The binder covers a largely helical face of an acylphosphatase from Alphaproteobacteria, where exposed hydrophobic side chains lie between arginines and acidic residues, and it extends over a neighbouring loop and strand.

The target sequence: MAVTETVRISFTGRFVPPSFLDFVDRRAARLDLDVSITSADPARVAVEVSGQPDLIDAFEMACSLGPLDCIVLDCNRAIVHTGRMENGHR

The starting design, a 91-residue minibinder: SPKFERLKKEFVEHAEEFLRLWKEHPELVERLLEDEEDFKIVYERIKIVREAEESDGAISEEELESLLKVFEKIVNPWKKAVAKDEAEKNQ

Predicted starting complex, target first:
């Protein structure tokens, strides 16, 4: 049984938003995750990401590294929804 | 400040451990990355932190402490995944 979570992640730090957003998109694509940017500015970037929980963990880890022109100083998450891929239908 | 130098040492130790785990467990890394960019990022941050002088103002003691805490959050789940994989292989 596959469990899908939707998680809101907020990164705080020093960002070059176009660089960080590109970095985020590339990591989500490689991990087969759906990502939506909810806000972005030089001090904070917030996203919603959906997919397998282990892959979301990996995504958060990768994004917290950030590209070299960004520094991630804090990262917080909250779960928005769970169980999109329930038994009987995918 | 002695705290700043301790934070530098701690960051470098954690980051070097992460790089070793990366090399030793490439099969687990493949889900994050087939992307050498992340390895390069960690490698370059080690150089930046080693060379950081508190007087330069490029990174403050508070920022270095925050960066270390973020990096620990990154590394801990990875260590758990490696330990689980090693246990399963040894059964």
């Amino acid at each position: 049984m596959a469990v899908t979570e939707t998680v809101r992640i907020s990164f705080t730090g020093r960002f070059v938003p176009p660089s960080f957003l590109d970095f985020v998109d590339r990591r989500a694509a490689r991990l087969d995750l759906d990502v939506s940017i909810t806000s972005a500015d030089p001090a904070r970037v917030a996203v919603e990401v959906s997919g397998q929980p282990d892959l979301i963990d990996a995504f958060e880890m990768a994004c917290s590294l950030g590209p070299l022109d960004c520094i991630v100083l804090d990262c917080n998450r909250a779960i928005v929804h769970t169980g999109r891929m329930e038994n009987g239908h995918r | 400040s002695p705290k700043f130098e301790r934070l530098k040492k701690e960051f470098v130790e954690h980051a070097e451990e992460f790089l070793r785990l990366w090399k030793e467990h490439p099969e687990l890394v493949e889900r994050l990355l087939e992307d050498e960019e992340d390895f390069k990022i960690v490698y370059e941050r080690i150089k930046i932190v080693r060379e950081a002088e508190e007087s330069d103002g490029a990174i403050s003691e508070e920022e270095l402490e925050s960066l270390l805490k973020v990096f620990e959050k990154i590394v801990n789940p990875w260590k758990k995944a490696v330990a689980k994989d090693e246990a399963e292989k040894n059964q």

Every structure and outcome here is a computed view of the interface, and none is a laboratory measurement. Each candidate makes one or more swaps in the reference, meaning the best design so far, and is compared with it.

Does the R31H candidate bind the target more tightly than the starting design? No, it is predicted to bind about as tightly. Arg31, on binder helix 2, has no lasting contact with the target, and histidine only grazes target Ala58. Little changes at the interface, and the reference stands.

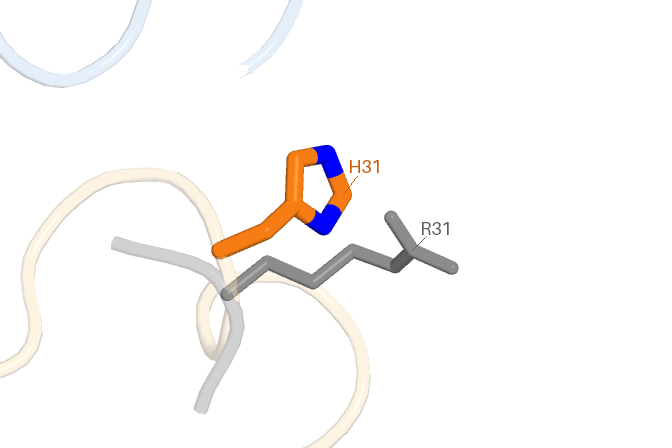
R31H, with the old binder laid onto the new pose, the old side chain gray and the new one orange; target residues, blue elsewhere, are too distant to be drawn. Throughout, dashed lines are the polar contacts of just the one model drawn; the text counts only contacts that most of the models share.

Is V70L/I74V a favourable change for binding? The prediction is neutral. On binder helix 4, Leu70 keeps valine's packing against target Ser64 and Leu73 and adds Val72 and Asp74. Shortening Ile74 to valine trades target Ser64 and Leu65 for Met61. One swap may offset the other, but the pair cannot show this, and neither is kept.

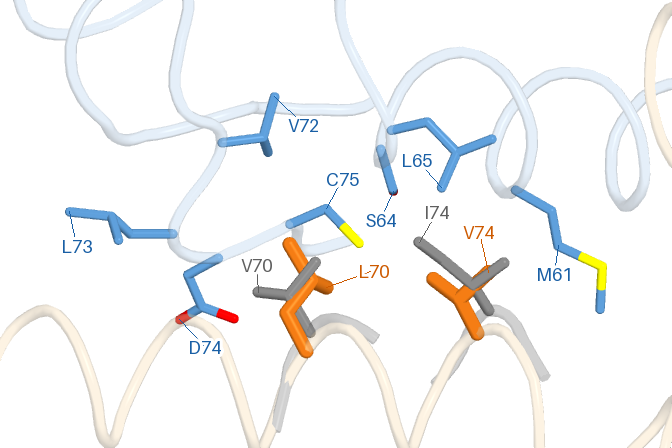
V70L/I74V, with target Met61, Ser64, Leu65 and Val72 to Cys75.

Is V70F worth making? Probably not, as binding is predicted to fall. Binder Val70 rests against target Ser64 and Leu73, whereas the phenylalanine candidate cannot be placed reliably on the target. Since leucine is tolerated, at least alongside I74V, the rigid aromatic ring may simply be too bulky. Val70 stays.

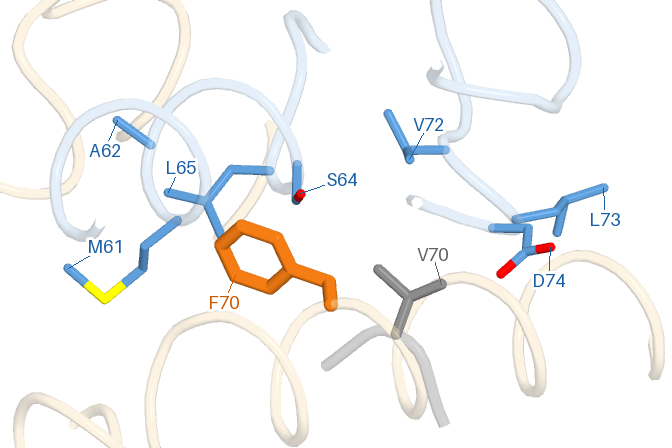
V70F laid onto the earlier design's pose, with target residues including Ser64, Leu65 and Leu73.

With R45K, would the binder hold the target more firmly? No, about as firmly as before in the prediction. Arg45, on binder helix 3, donates hydrogen bonds to the backbone of target Leu65, Pro67 and Cys70. Lysine retains those to Leu65 and Cys70, suggesting that another long, positive donor can do much the same job. The reference keeps arginine.

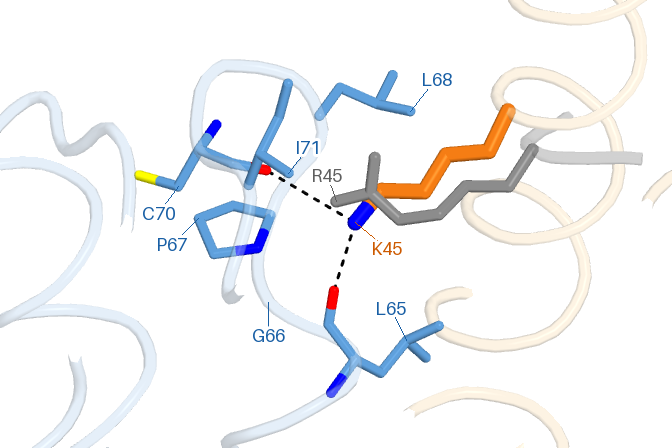
R45K, with target residues including Leu65, Pro67 and Cys70.

Is it fair to say that R45A outperforms the reference? No, its predicted binding is far worse, and it is dropped. Alanine has no side-chain donor for the target backbone, and no dependable bound arrangement emerges. Taken with the lysine result, this suggests that hydrogen bonds from binder position 45 anchor the interface.

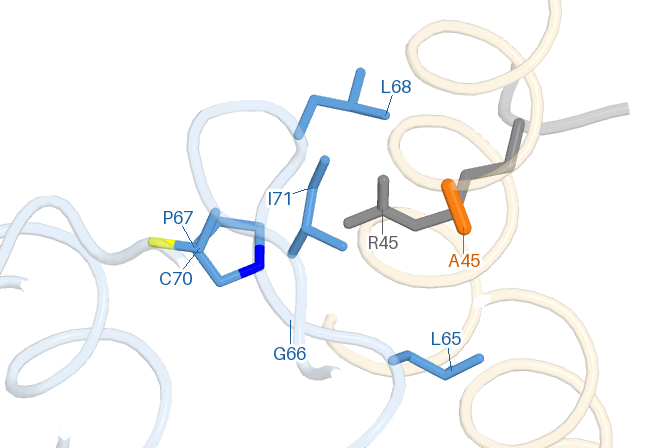
R45A laid onto the earlier design's pose, with target Leu65 to Leu68, Cys70 and Ile71.

Does the P77T candidate bind more tightly than the reference? Yes, much more tightly, according to the prediction. Pro77 in binder helix 4 makes no consistent target contact, while threonine packs against target Asp57 and Met61. Binder Leu33 also reaches Met61, and binder Glu34 forms a salt bridge with target Arg30. Proline lacks the backbone amide hydrogen that a helix uses for bonding, so removing it probably steadies the helix as well as allowing new packing. This candidate becomes the reference.

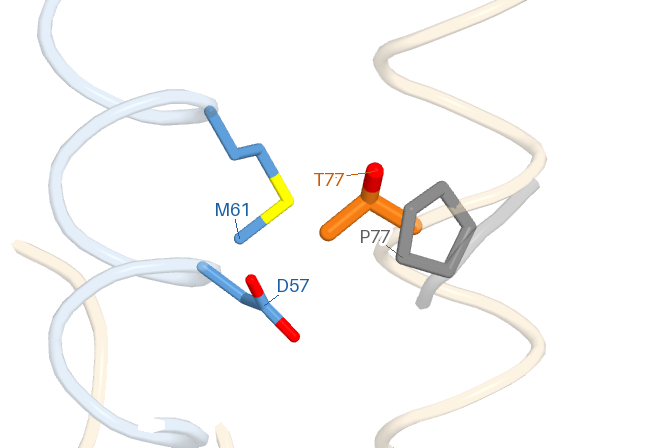
P77T, with target Asp57 and Met61.

Would I48M/A81F count as a favourable change? Yes, predicted binding improves. Position 48 on binder helix 3 has no settled target contact as either isoleucine or methionine. On helix 4, Phe81 lies against target Asp54, Asp57 and Ala58, which alanine does not engage. The ring's added coverage is a plausible cause, though neither swap is tested alone. Both are carried forward.

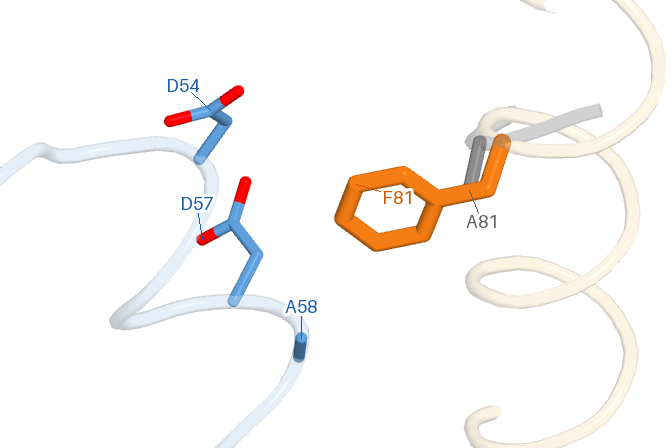
A81F, with target Asp54, Asp57 and Ala58.

Is there anything to gain from W78F? Not for binding, where no change is expected. Tryptophan and phenylalanine at this position on binder helix 4 both lean on target Met61. The smaller ring seems to offer methionine enough hydrophobic surface, and Trp78 remains.

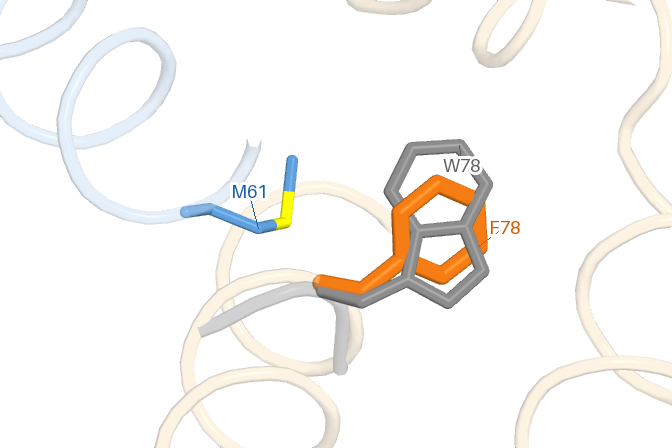
W78F, with target Met61.

If the binder carried F71Y, would its grip be firmer? No, the modelled grip is about the same. Either ring on binder helix 4 meets target Leu65. Elsewhere, binder Val42 gains contact with Leu65, while binder Val70 loses target Val72 and Asp74. The added hydroxyl brings no evident benefit and is not adopted.

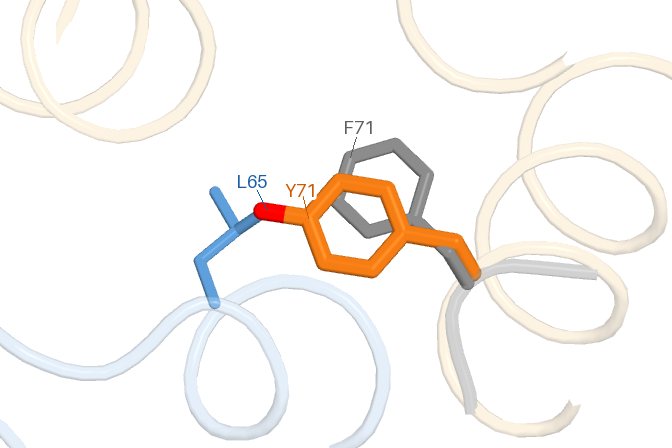
F71Y, with target Leu65.

Is it true that L33D outperforms the reference? No, it is predicted to underperform. Leu33, in a binder loop, packs against target Met61 and Ala62. Aspartate keeps the backbone hydrogen bond to target Arg30 and gains a salt bridge with Arg27, but gives up that packing. The new charge pair apparently cannot repay the lost hydrophobic contact and the cost of stripping water from a carboxylate. Leu33 is retained.

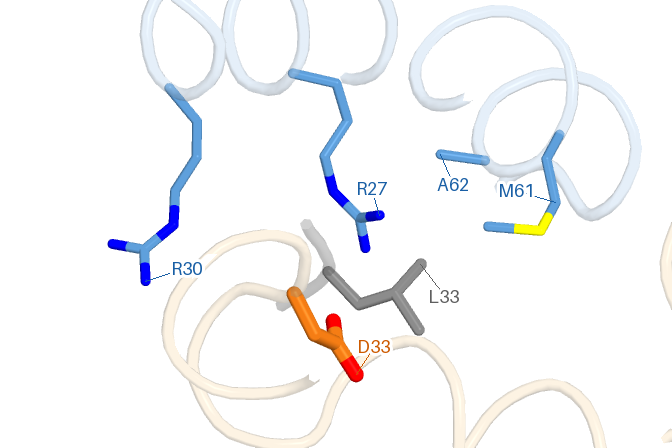
L33D, with target Arg27, Arg30, Met61 and Ala62.

Does L68V make the binder attach more tightly? No, computed binding is about level. The binder's own Leu68, on helix 4, has no regular partner on the target, and neither does valine. Trimming it seems to matter little to the interface, and the reference is unchanged.

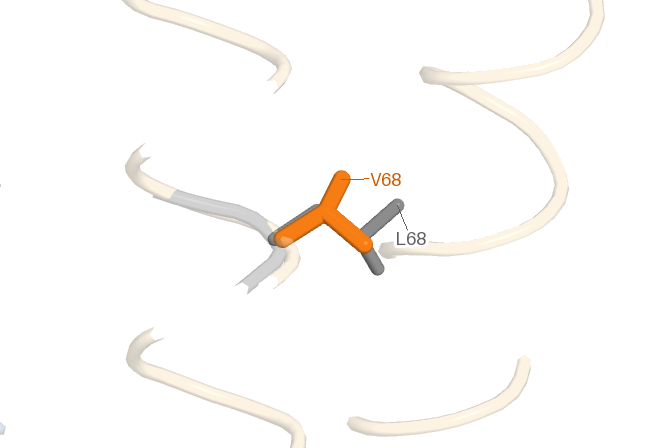
L68V, with no target residue near enough to be drawn.

Is T77V favourable for binding? It is predicted to be neither helpful nor harmful. Valine has nearly the shape of threonine and touches the same target residues, Asp57 and Met61, although binder Phe81 loses contact with Asp57. The hydroxyl therefore looks dispensable, which fits the idea that P77T helps by replacing proline with a compact packing residue. Thr77 stays.

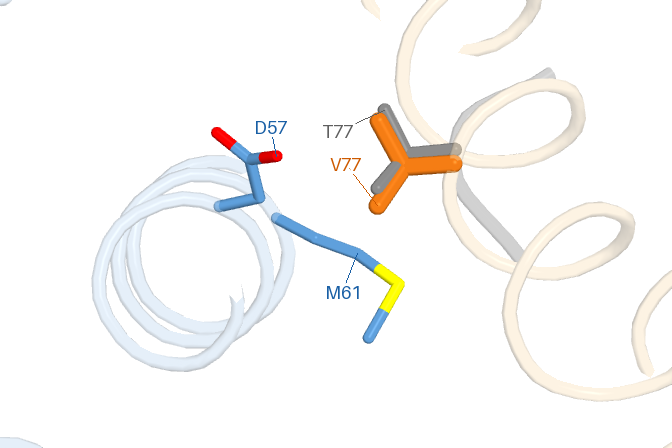
T77V, with target Asp57 and Met61.

Would T77Y be worthwhile? Probably not, since weaker binding is predicted. Tyrosine reaches target Ala58 as well as Asp57 and Met61, but binder Leu33 and Ile74 both lose Met61, and binder Val70 loses target Asp74. A large ring may prop the surfaces apart where threonine or valine lets them close. The swap is set aside.

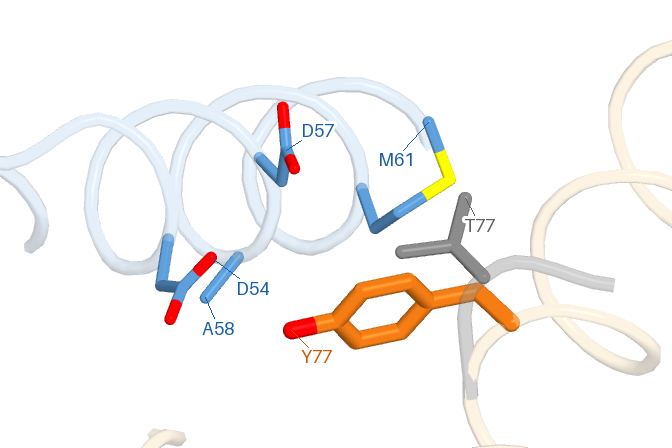
T77Y, with target Asp54, Asp57, Ala58 and Met61.

Would the binder hold on more firmly with I74E? No, it is expected to hold less firmly. Binder Ile74 sits against target Met61, Ser64 and Leu65. Glutamate keeps these neighbours and adds a hydrogen bond to the Leu65 backbone, while binder Lys73 pairs with target Glu60. However, binder Phe71 loses Leu65, and binder Val70 loses target Val72. Burying a charge in this mostly nonpolar patch probably costs more than the polar contacts return, and Ile74 remains.

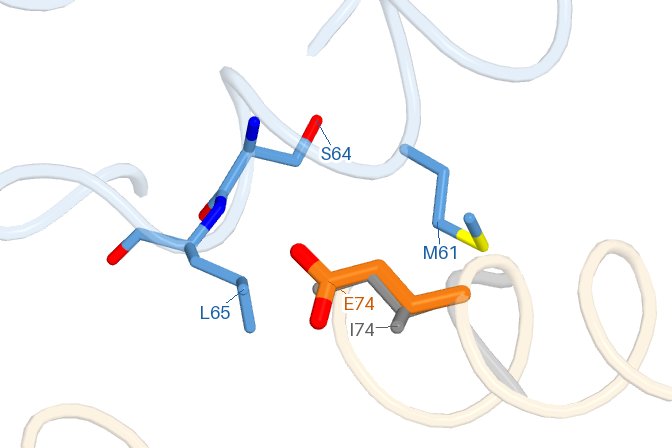
I74E, with target Met61, Ser64 and Leu65.

Can F18L be said to outperform the reference? Yes, it does in predicted binding. Neither residue at this position on binder helix 1 keeps contact with the target, so direct contacts do not explain the gain. Elsewhere, binder Trp22 meets target Leu65 and binder Arg45 bonds to the backbone of target Gly66, while binder Leu33 and Val70 shed some packing. Repacking within the binder may be responsible. F18L joins the reference.

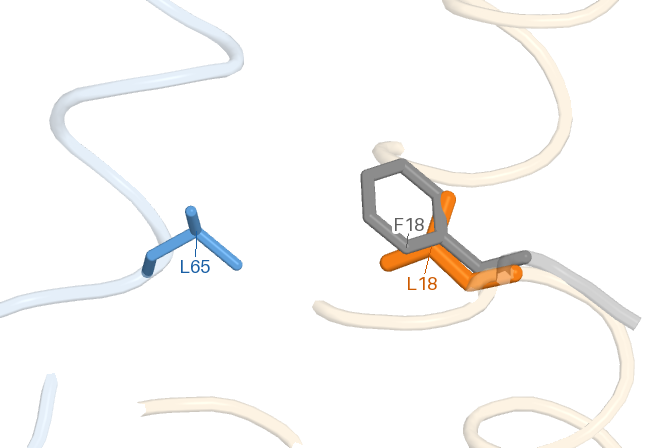
F18L, with target Leu65.

Is binding tighter with A58L? No, it is modelled as about equally tight. This binder loop residue forms a backbone hydrogen bond with target Arg14 whether it is alanine or leucine. The larger side chain finds nothing further to touch, and the swap is not kept.

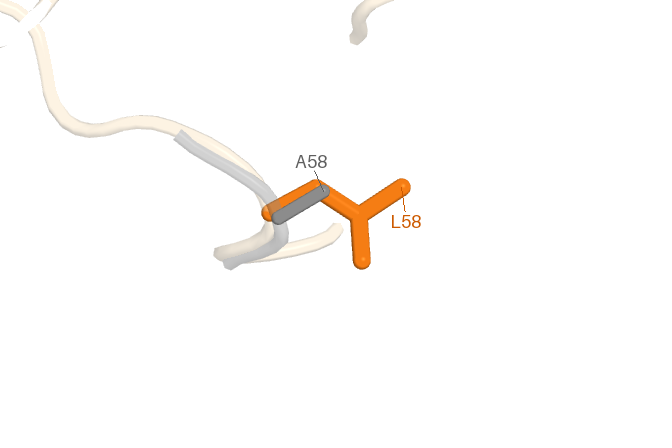
A58L, with no target residue close enough to appear.

Does M48F change binding for the better? The computed effect is neutral. Unlike methionine, phenylalanine on binder helix 3 reaches target Ile71, and binder Lys40 gains contact with target Leu68. These additions may be too peripheral to count for much, so Met48 stays.

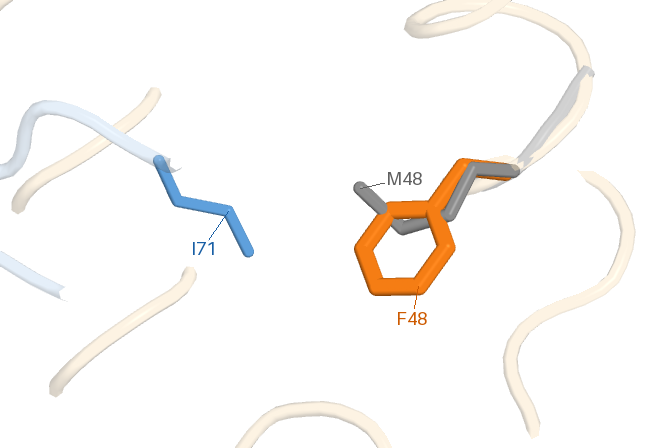
M48F, with target Ile71.

Is S60T/W78F worth adopting? Not for binding, which is expected to stay level. Binder loop position 60 does not engage the target as serine or threonine, and Phe78 preserves tryptophan's contact with target Met61. Binder Leu33 picks up target Ala62, without apparent benefit. The result matches W78F alone, and neither swap is retained.

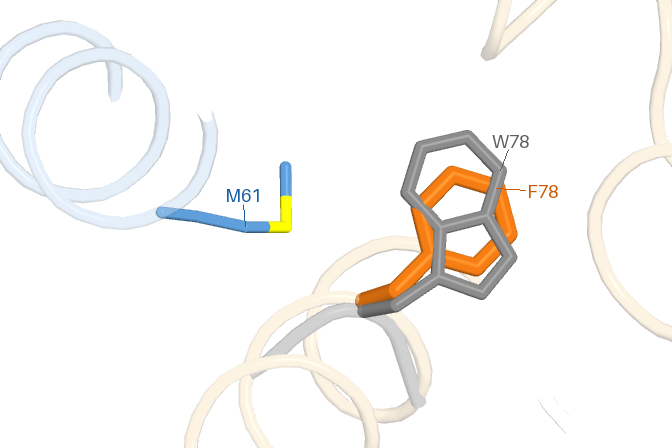
W78F, with target Met61.

The best design overall carries F18L/I48M/P77T/A81F. It is predicted to bind far better than the starting design, and its interface is modelled with confidence.

Its sequence: SPKFERLKKEFVEHAEELLRLWKEHPELVERLLEDEEDFKIVYERIKMVREAEESDGAISEEELESLLKVFEKIVNTWKKFVAKDEAEKNQ

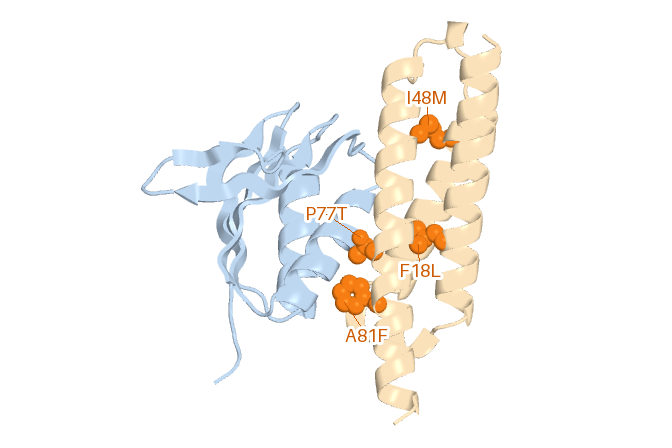
The whole final complex, with the target pale blue, the binder pale orange and side chains that differ from the start as orange spheres.

Against this target, the predictions favour a long, positive hydrogen-bond donor at binder position 45, arginine or lysine, facing the target backbone from Leu65 to Cys70. Nearby, binder Ile41 covers target Phe23, Leu65 and Leu68, while binder Glu34, Glu37 and Asp38 pair with the target's cluster of Arg26, Arg27 and Arg30, although no swap tests these binder residues.

Along helix 4, the predictions favour close, mostly nonpolar packing around target Met61, Ser64, Leu65 and Leu73. That means modest aliphatic side chains at binder positions 70 and 74, compact threonine or valine at 77, and aromatic rings at 71 and 78, where the exact ring seems to matter little. They also favour binder Leu18 behind the interface, a hydrophobic Leu33, and Phe81 over target Asp54, Asp57 and Ala58, the last assessed only together with Met48. The choices to avoid in the binder are alanine at 45, proline at 77, bulky rings at 70 or 77, and acidic residues at 33 or 74, even where they bring a new polar contact.